User: The target is a DUF721 domain-containing protein from Comamonadaceae: MEAPYLAHFAERIGISNSLRIAIDDVLPIGIRAYVKAGPWDEGNWCLLAENNSVAAKLRQLQPTLEAHLRTKGWDIKSTRIKVVKTDNA

The starting design is a 91-residue minibinder: NKKKKIIKAFIKVIDKFFKELSKTKSPKEVLDLVIYLNNEMVEIGLGEEAREFLKEAEKAKKRAQKNDEDDIEAFIFSIEYAALTILEKFQ

Modelled complex:
């Protein structure tokens, strides 16, 4: 493969973007703008929350998000939530 | 054609950039690689694209600096995301 690292990363980010789109209708509308796609690695997906309140809500939703994704045919082993605060804190 | 040659060069440079990022364990090393990619993009004629990349990289840097628990994984992901986006828009 001529660009193996580019190909690997492009696949990972493409999957992460697809997953973020797939969960949009399960996320409460008030937090959707504060949830971003994060790293994907071999069935383990990271969701980025822009503050602690959104992260707490995402943690409550994790079983539902994972079940939803599996129902749509995604091979999800786990999800994890990381807080990445914006300039607004 | 000329654009096809530039795209080929860009793919090679960005692949090496991702390779070196995969080895990186500190924000300082990530920032050095951002500068490296910018310089390479300018060398092959992608000055405007390099400026756009640096703009996105600066946003990621500011976000990383405001987090109490340094999460280099999210920082690196943001940088990789920015670089890929620039390549896709150029093609």
């Amino acid at each position: 493969m001529e660009a193996p690292y580019l190909a690997h990363f492009a696949e990972r980010i493409g999957i992460s973007n697809s997953l973020r789109i797939a969960i949009d209708d399960v996320l409460p509308i008030g937090i959707r703008a504060y949830v971003k796609a994060g790293p994907w690695d071999e069935g383990n997906w990271c969701l980025l929350a822009e503050n602690n309140s959104v992260a707490a809500k995402l943690r409550q939703l994790q079983p539902t998000l994972e079940a939803h994704l599996r129902t749509k045919g995604w091979d999800i082993k786990s999800t994890r939530i990381k807080v990445v605060k914006t300039d607004n804190a | 054609n000329k654009k096809k040659k530039i795209i080929k060069a860009f793919i090679k440079v960005i692949d090496k950039f991702f390779k070196e990022l995969s080895k990186t364990k500190s924000p300082k090393e990530v920032l050095d690689l951002v500068i490296y990619l910018n310089n390479e993009m300018v060398e092959i004629g992608l000055g405007e694209e390099a400026r756009e990349f640096l703009k996105e990289a600066e946003k990621a840097k500011k976000r990383a600096q405001k987090n109490d628990e340094d999460d280099i994984e999210a920082f690196i992901f943001s940088i990789e995301y920015a670089a890929l986006t620039i390549l896709e828009k150029f093609q």

Where do they meet?

Expert: The binder's first helix lies against target A3, Y5, L6 and F9. Its fourth runs from the target's helical face around I13 to the strand residues A37, G38 and P39. Nearby, the binder meets target R80, K82 and V84. All structures and outcomes here are computed, not measured.

User: What does D15R/F77M/L84I do?

Expert: This variant is far less likely to bind, by the model. In the starting design, D15 hydrogen-bonds to the backbone of target Y5 and L6, F77 covers target I13 and A37 through P39, and L84 touches target A10 and I13. The variant has no reliable pose, and no single change can be blamed.

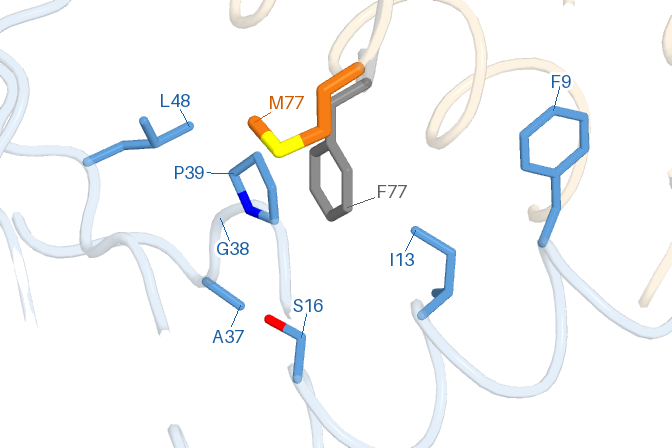
F77M near target I13, A37, G38 and P39, with the old side chain gray, the new one orange and the target's residues blue. Throughout, dashed lines are the polar contacts of just the one model drawn; the text counts only contacts that most of the models share.

User: And D15L alone?

Expert: Predicted binding is greatly reduced, again without a dependable pose. Aspartate can accept hydrogen bonds from the exposed backbone NH groups at the start of a helix, where target Y5 and L6 sit. Leucine cannot, so it probably removes an anchor.

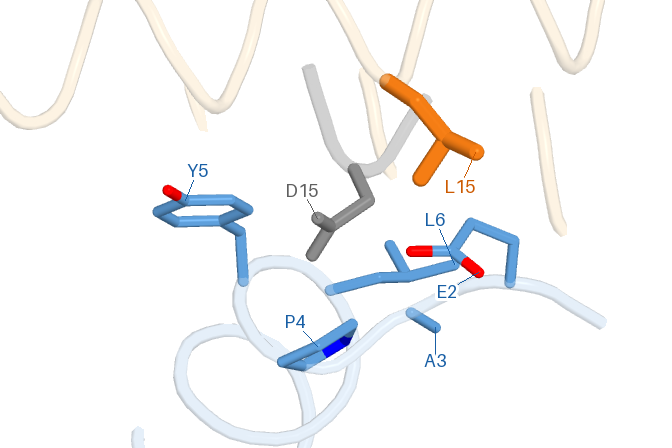
D15L beside target A3, Y5 and L6.

User: What about Y81F, in the fourth helix?

Expert: It is a poorer predicted binder. Phenylalanine still touches target I13 and N17, but lacks the hydroxyl that hydrogen-bonds to N17. That bond may matter when a large ring occupies this spot.

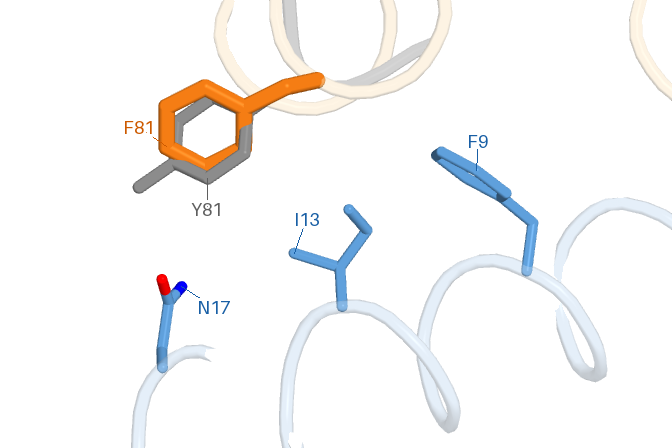
Y81F with target F9, I13 and N17.

User: How does F18L/D71Y/Y81F fare?

Expert: The combination is predicted to be very damaging. Binder L18 keeps the ring's contacts with target Y5, L6 and F9. In the binder's loop, Y71 trades a salt bridge with target K82 for a backbone hydrogen bond to target V83, while F81 loses target N17 entirely. Y81F is already unfavorable, and the other changes' shares are unclear.

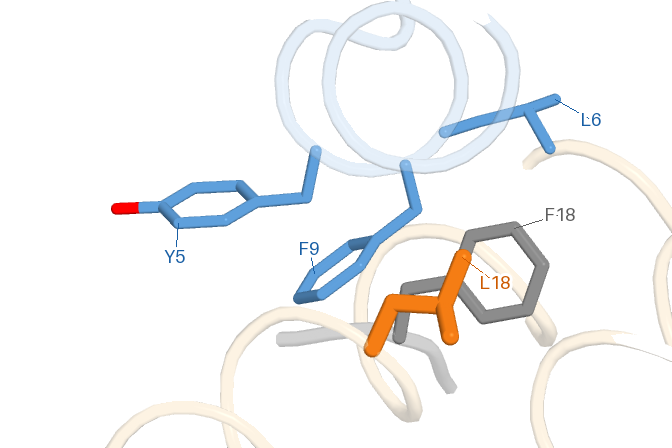
F18L against target Y5, L6 and F9.

User: What happens with L84F?

Expert: Predicted binding is essentially unchanged. The ring keeps leucine's contacts with target A10 and I13 and adds L6 and F9, but binder Y81 loses its hold on target N17. Gain and loss may cancel, and the starting design remains the current lead.

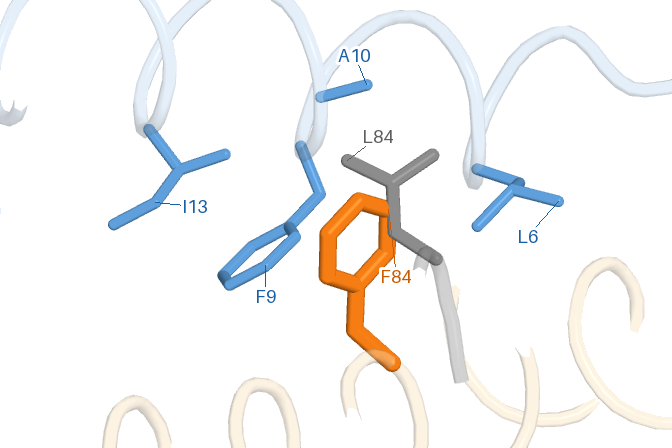
L84F among target L6, F9, A10 and I13.

User: And F77W?

Expert: This is a better predicted binder and becomes the current lead. Tryptophan retains target I13, G38 and P39 and also reaches F9, R12 and S16. Its ring NH can donate a hydrogen bond, and one forms to the backbone of target A37. It seems to fill the space between the target's helix and strand more completely.

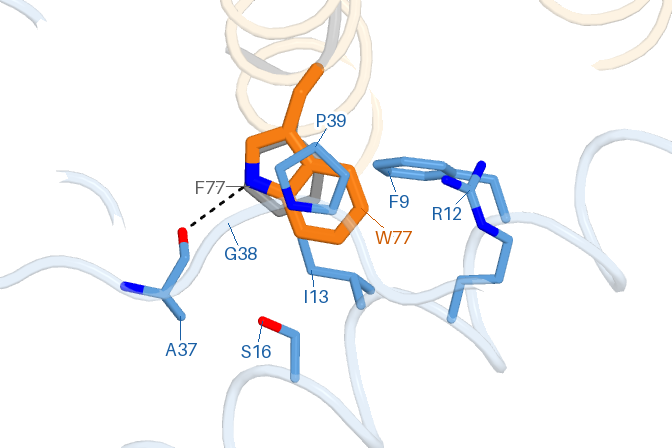
F77W between target R12, I13 and S16 and the A37 to P39 strand.

User: What does E73L do to that lead?

Expert: Binding becomes much less likely, by the model. Binder E73 rests on target P39 and forms salt bridges with target R80 and K82. Leucine loses the bridges and only grazes P39. Binder D68 now pairs with K82, but that apparently cannot replace a well-placed acid in the fourth helix.

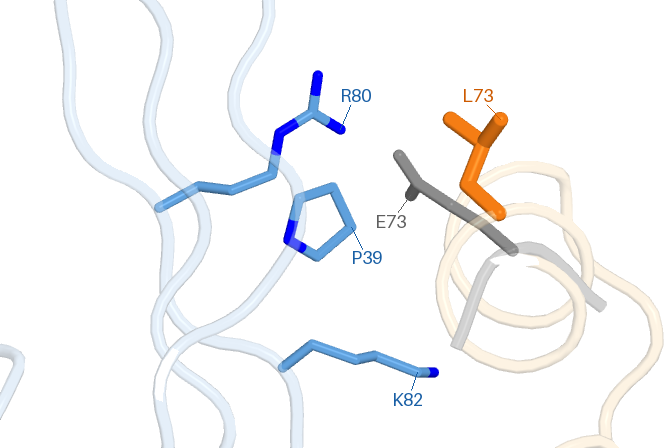
E73L facing target P39, R80 and K82.

User: How about D15F/Y81L/L87M?

Expert: Predicted binding is sharply reduced, and no trustworthy pose emerges. The changes affect the binder's backbone bonds to target Y5 and L6, its bond to target N17, and L87's contact with target L6. Losing D15 could suffice, given D15L, but the effects cannot be separated.

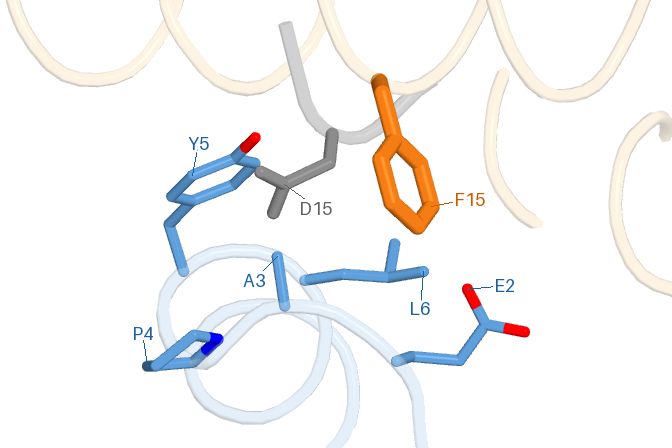
D15F near target A3, Y5 and L6.

User: What comes of E80A, in the fourth helix?

Expert: It is predicted to be advantageous and joins F77W in the current lead. Alanine touches target F9, as glutamate does, while binder I14 gains contact with target L6 and binder W77 leaves F9. A small, helix-friendly residue plausibly suits this aromatic neighbor better than a charge that is costly to bury.

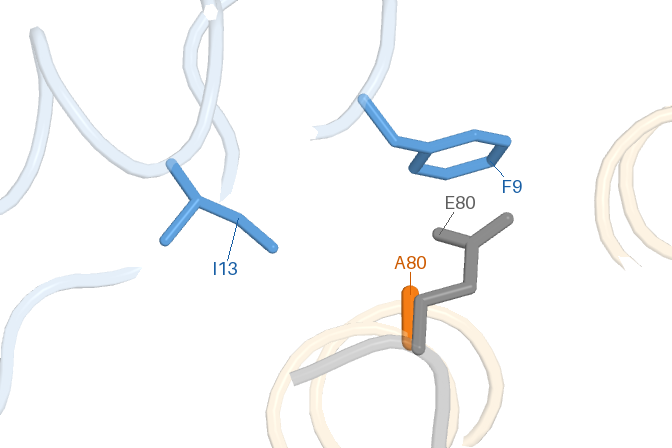
E80A next to target F9 and I13.

User: And I11R, in the first helix?

Expert: The variant is a far poorer predicted binder. Isoleucine sits against target L6, whereas arginine merely brushes A3 and L6. Binder I14 also loses L6, and binder D15 loses its backbone bond to target Y5. Despite new contacts farther along the helix, the long, charged side chain seems to unsettle the anchoring region.

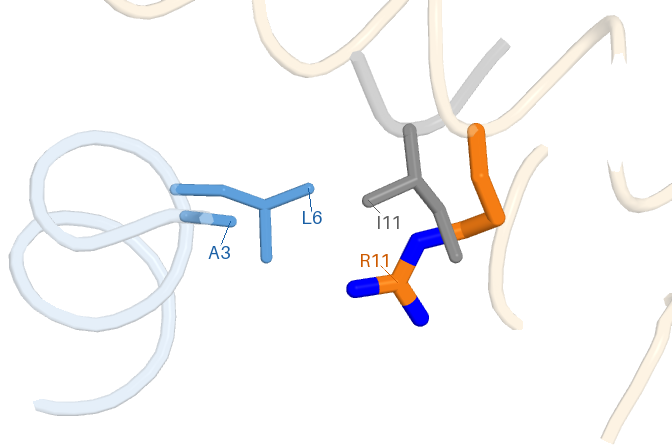
I11R beside target A3 and L6.

User: What about R63M, in the third helix?

Expert: The change is predicted to be tolerated, leaving the current lead in place. Methionine keeps target V84 and exchanges K85 for T86, while binder E73 loses its bridge to target K82. A positive charge at binder position 63 appears dispensable.

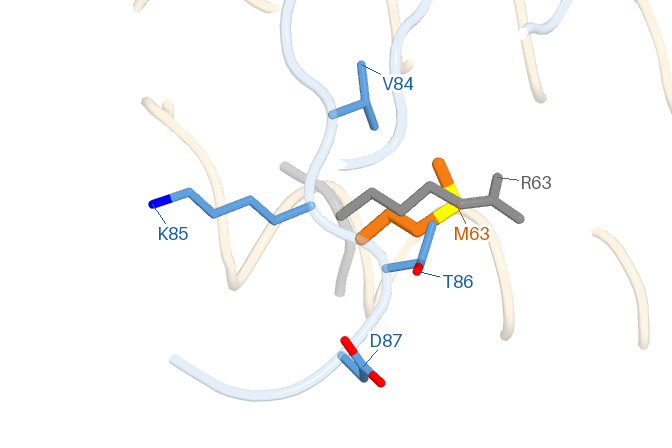
R63M along target V84, K85, T86 and D87.

User: What is the result of F18I/K19E/W77H?

Expert: Predicted binding is heavily reduced. Binder I18 and E19 keep their predecessors' partners, but H77 retains only target G38 and P39, losing R12, I13, S16 and the A37 bond. The links from binder E73 to target K82 and binder Y81 to target N17 also disappear. The smaller ring is a plausible cause, though it is not isolated.

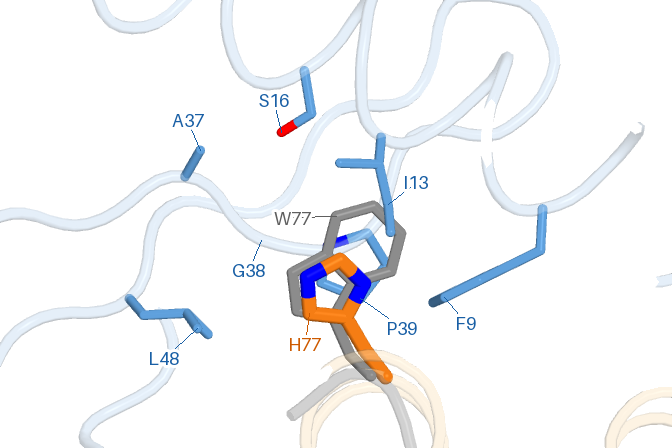
W77H with target I13, S16, A37, G38 and P39.

User: How does V42I/K66R/Y81V turn out?

Expert: It is more likely to bind, by the model, and all three changes enter the current lead. Binder position 42, in the second helix, has no consistent target contact before or after. In the third helix, K66 hardly reaches target K85, whereas R66 lies along K85, T86 and D87. Binder V81 keeps target I13 but gives up N17, and binder S22 gains target F9. Arginine's reach may help, but the credit cannot be assigned. The N17 bond is evidently not essential here.

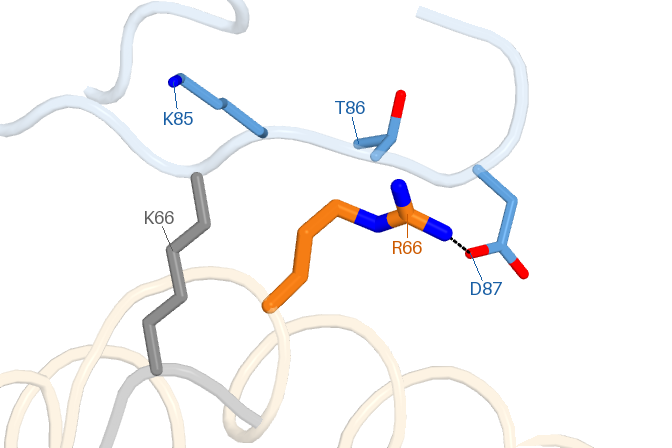
K66R near target K85, T86 and D87, with the old binder overlaid on the new pose.

User: What does F18V do?

Expert: Predicted binding is reduced. Valine still touches target Y5 and F9 but no longer reaches L6. Other contacts rearrange, with binder W77 losing its bond to target A37 and binder L84 leaving target I13. The larger ring probably fills this hydrophobic patch better and steadies the pose.

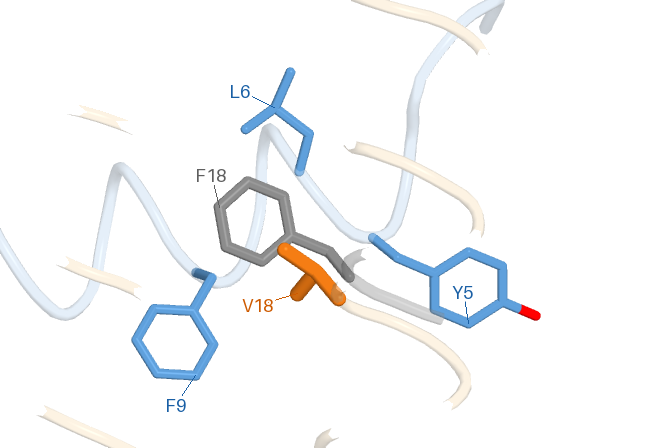
F18V against target Y5, L6 and F9.

User: And V34A/R63N/S78R?

Expert: This is a poorer predicted binder. Position 34, in the binder's second helix, makes no lasting target contact either way. Binder N63 keeps target V84, loses T86 and bonds to the K85 backbone, and binder R78 newly reaches V84. Meanwhile, binder N67 loses its own V84 contact and K85 bond. These exchanges do not clearly explain the decline.

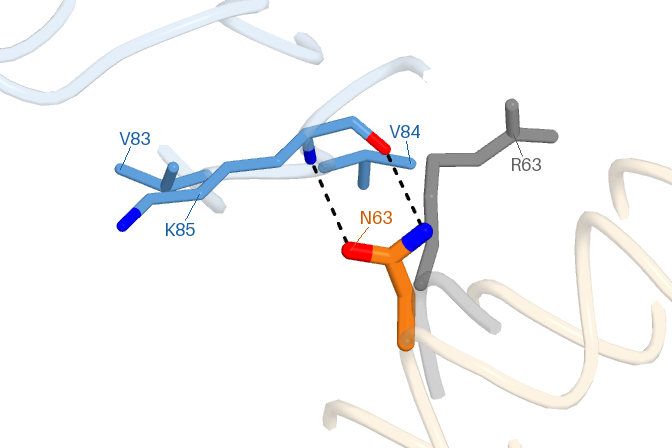
R63N near target V83, V84 and K85, with the old binder overlaid on the new pose.

User: What about K19E by itself?

Expert: Predicted binding is about the same, so the current lead stands. Both side chains lie against target Y5, suggesting that the contact is indifferent to charge. K19E is therefore an unlikely cause of the loss with F18I/K19E/W77H.

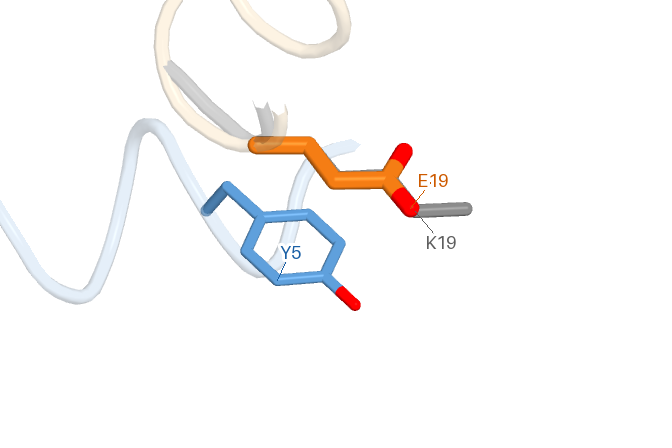
K19E beside target Y5.

User: How does A74V, in the fourth helix, fare?

Expert: It is predicted to be tolerated, with no gain to carry forward. Alanine skims target L48, K82 and V84, while valine settles against V84. Binder R63 gains salt bridges with target E50 and D87, but binder N67 loses target V84 and its K85 bond, perhaps balancing the gains.

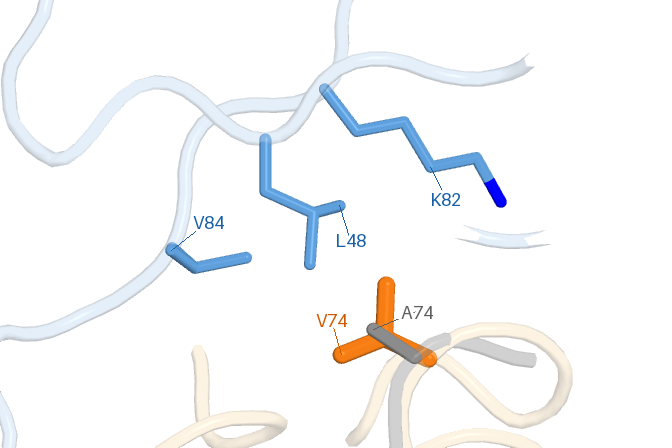
A74V with target L48, K82 and V84.

User: And R63N alone?

Expert: By the model, binding is about as likely as for the current lead, which stays. Asparagine gives up target V84, keeps T86 and hydrogen-bonds to the D87 backbone. The decline with V34A/R63N/S78R thus probably comes from the other changes or from the combination.

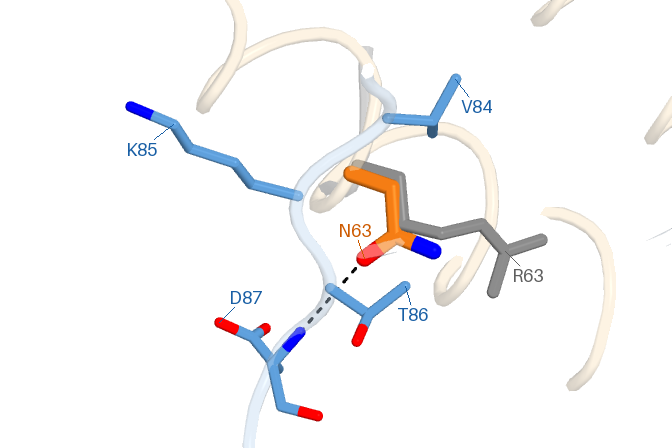
R63N along target V84, K85, T86 and D87.

User: Which design is best overall?

Expert: The one carrying V42I/K66R/F77W/E80A/Y81V, a far better predicted binder than the start, with a confidently modelled interface: NKKKKIIKAFIKVIDKFFKELSKTKSPKEVLDLVIYLNNEMIEIGLGEEAREFLKEAEKAKKRAQRNDEDDIEAFIWSIAVAALTILEKFQ

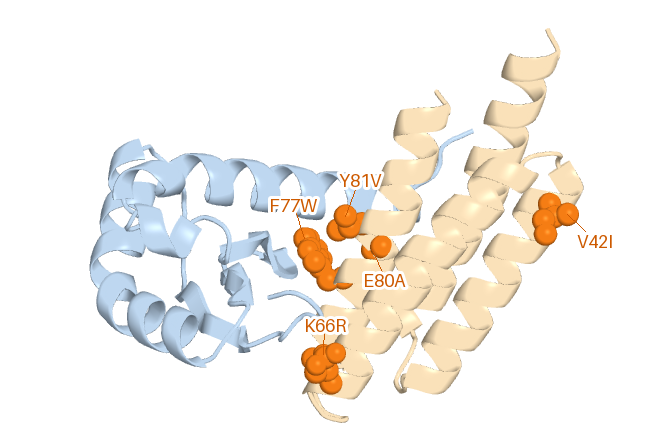
The final complex, with the target pale blue, the binder pale orange and side chains that differ from the start as orange spheres.

User: What does this target want from a binder?

Expert: The predictions favor a hydrophobic face held by well-placed polar anchors. These are aspartate at binder position 15, for the backbone of target Y5 and L6, and glutamate at 73, for target R80 and K82. Tryptophan at 77 spans the target's helix and strand and bonds to its A37.

Around target L6, F9 and I13, the predictions favor isoleucine over arginine at binder position 11, phenylalanine at 18, alanine over glutamate at 80, and leucine or phenylalanine at 84. Arginine at 66 and valine at 81 are supported only together with V42I. Binder positions 19, 63 and 74 accept the single changes tried.

The predictions argue against replacing either acidic anchor with a hydrophobic residue, putting a long, charged side chain at 11, shrinking the rings at 18 or 77, or simply removing the hydroxyl from Y81.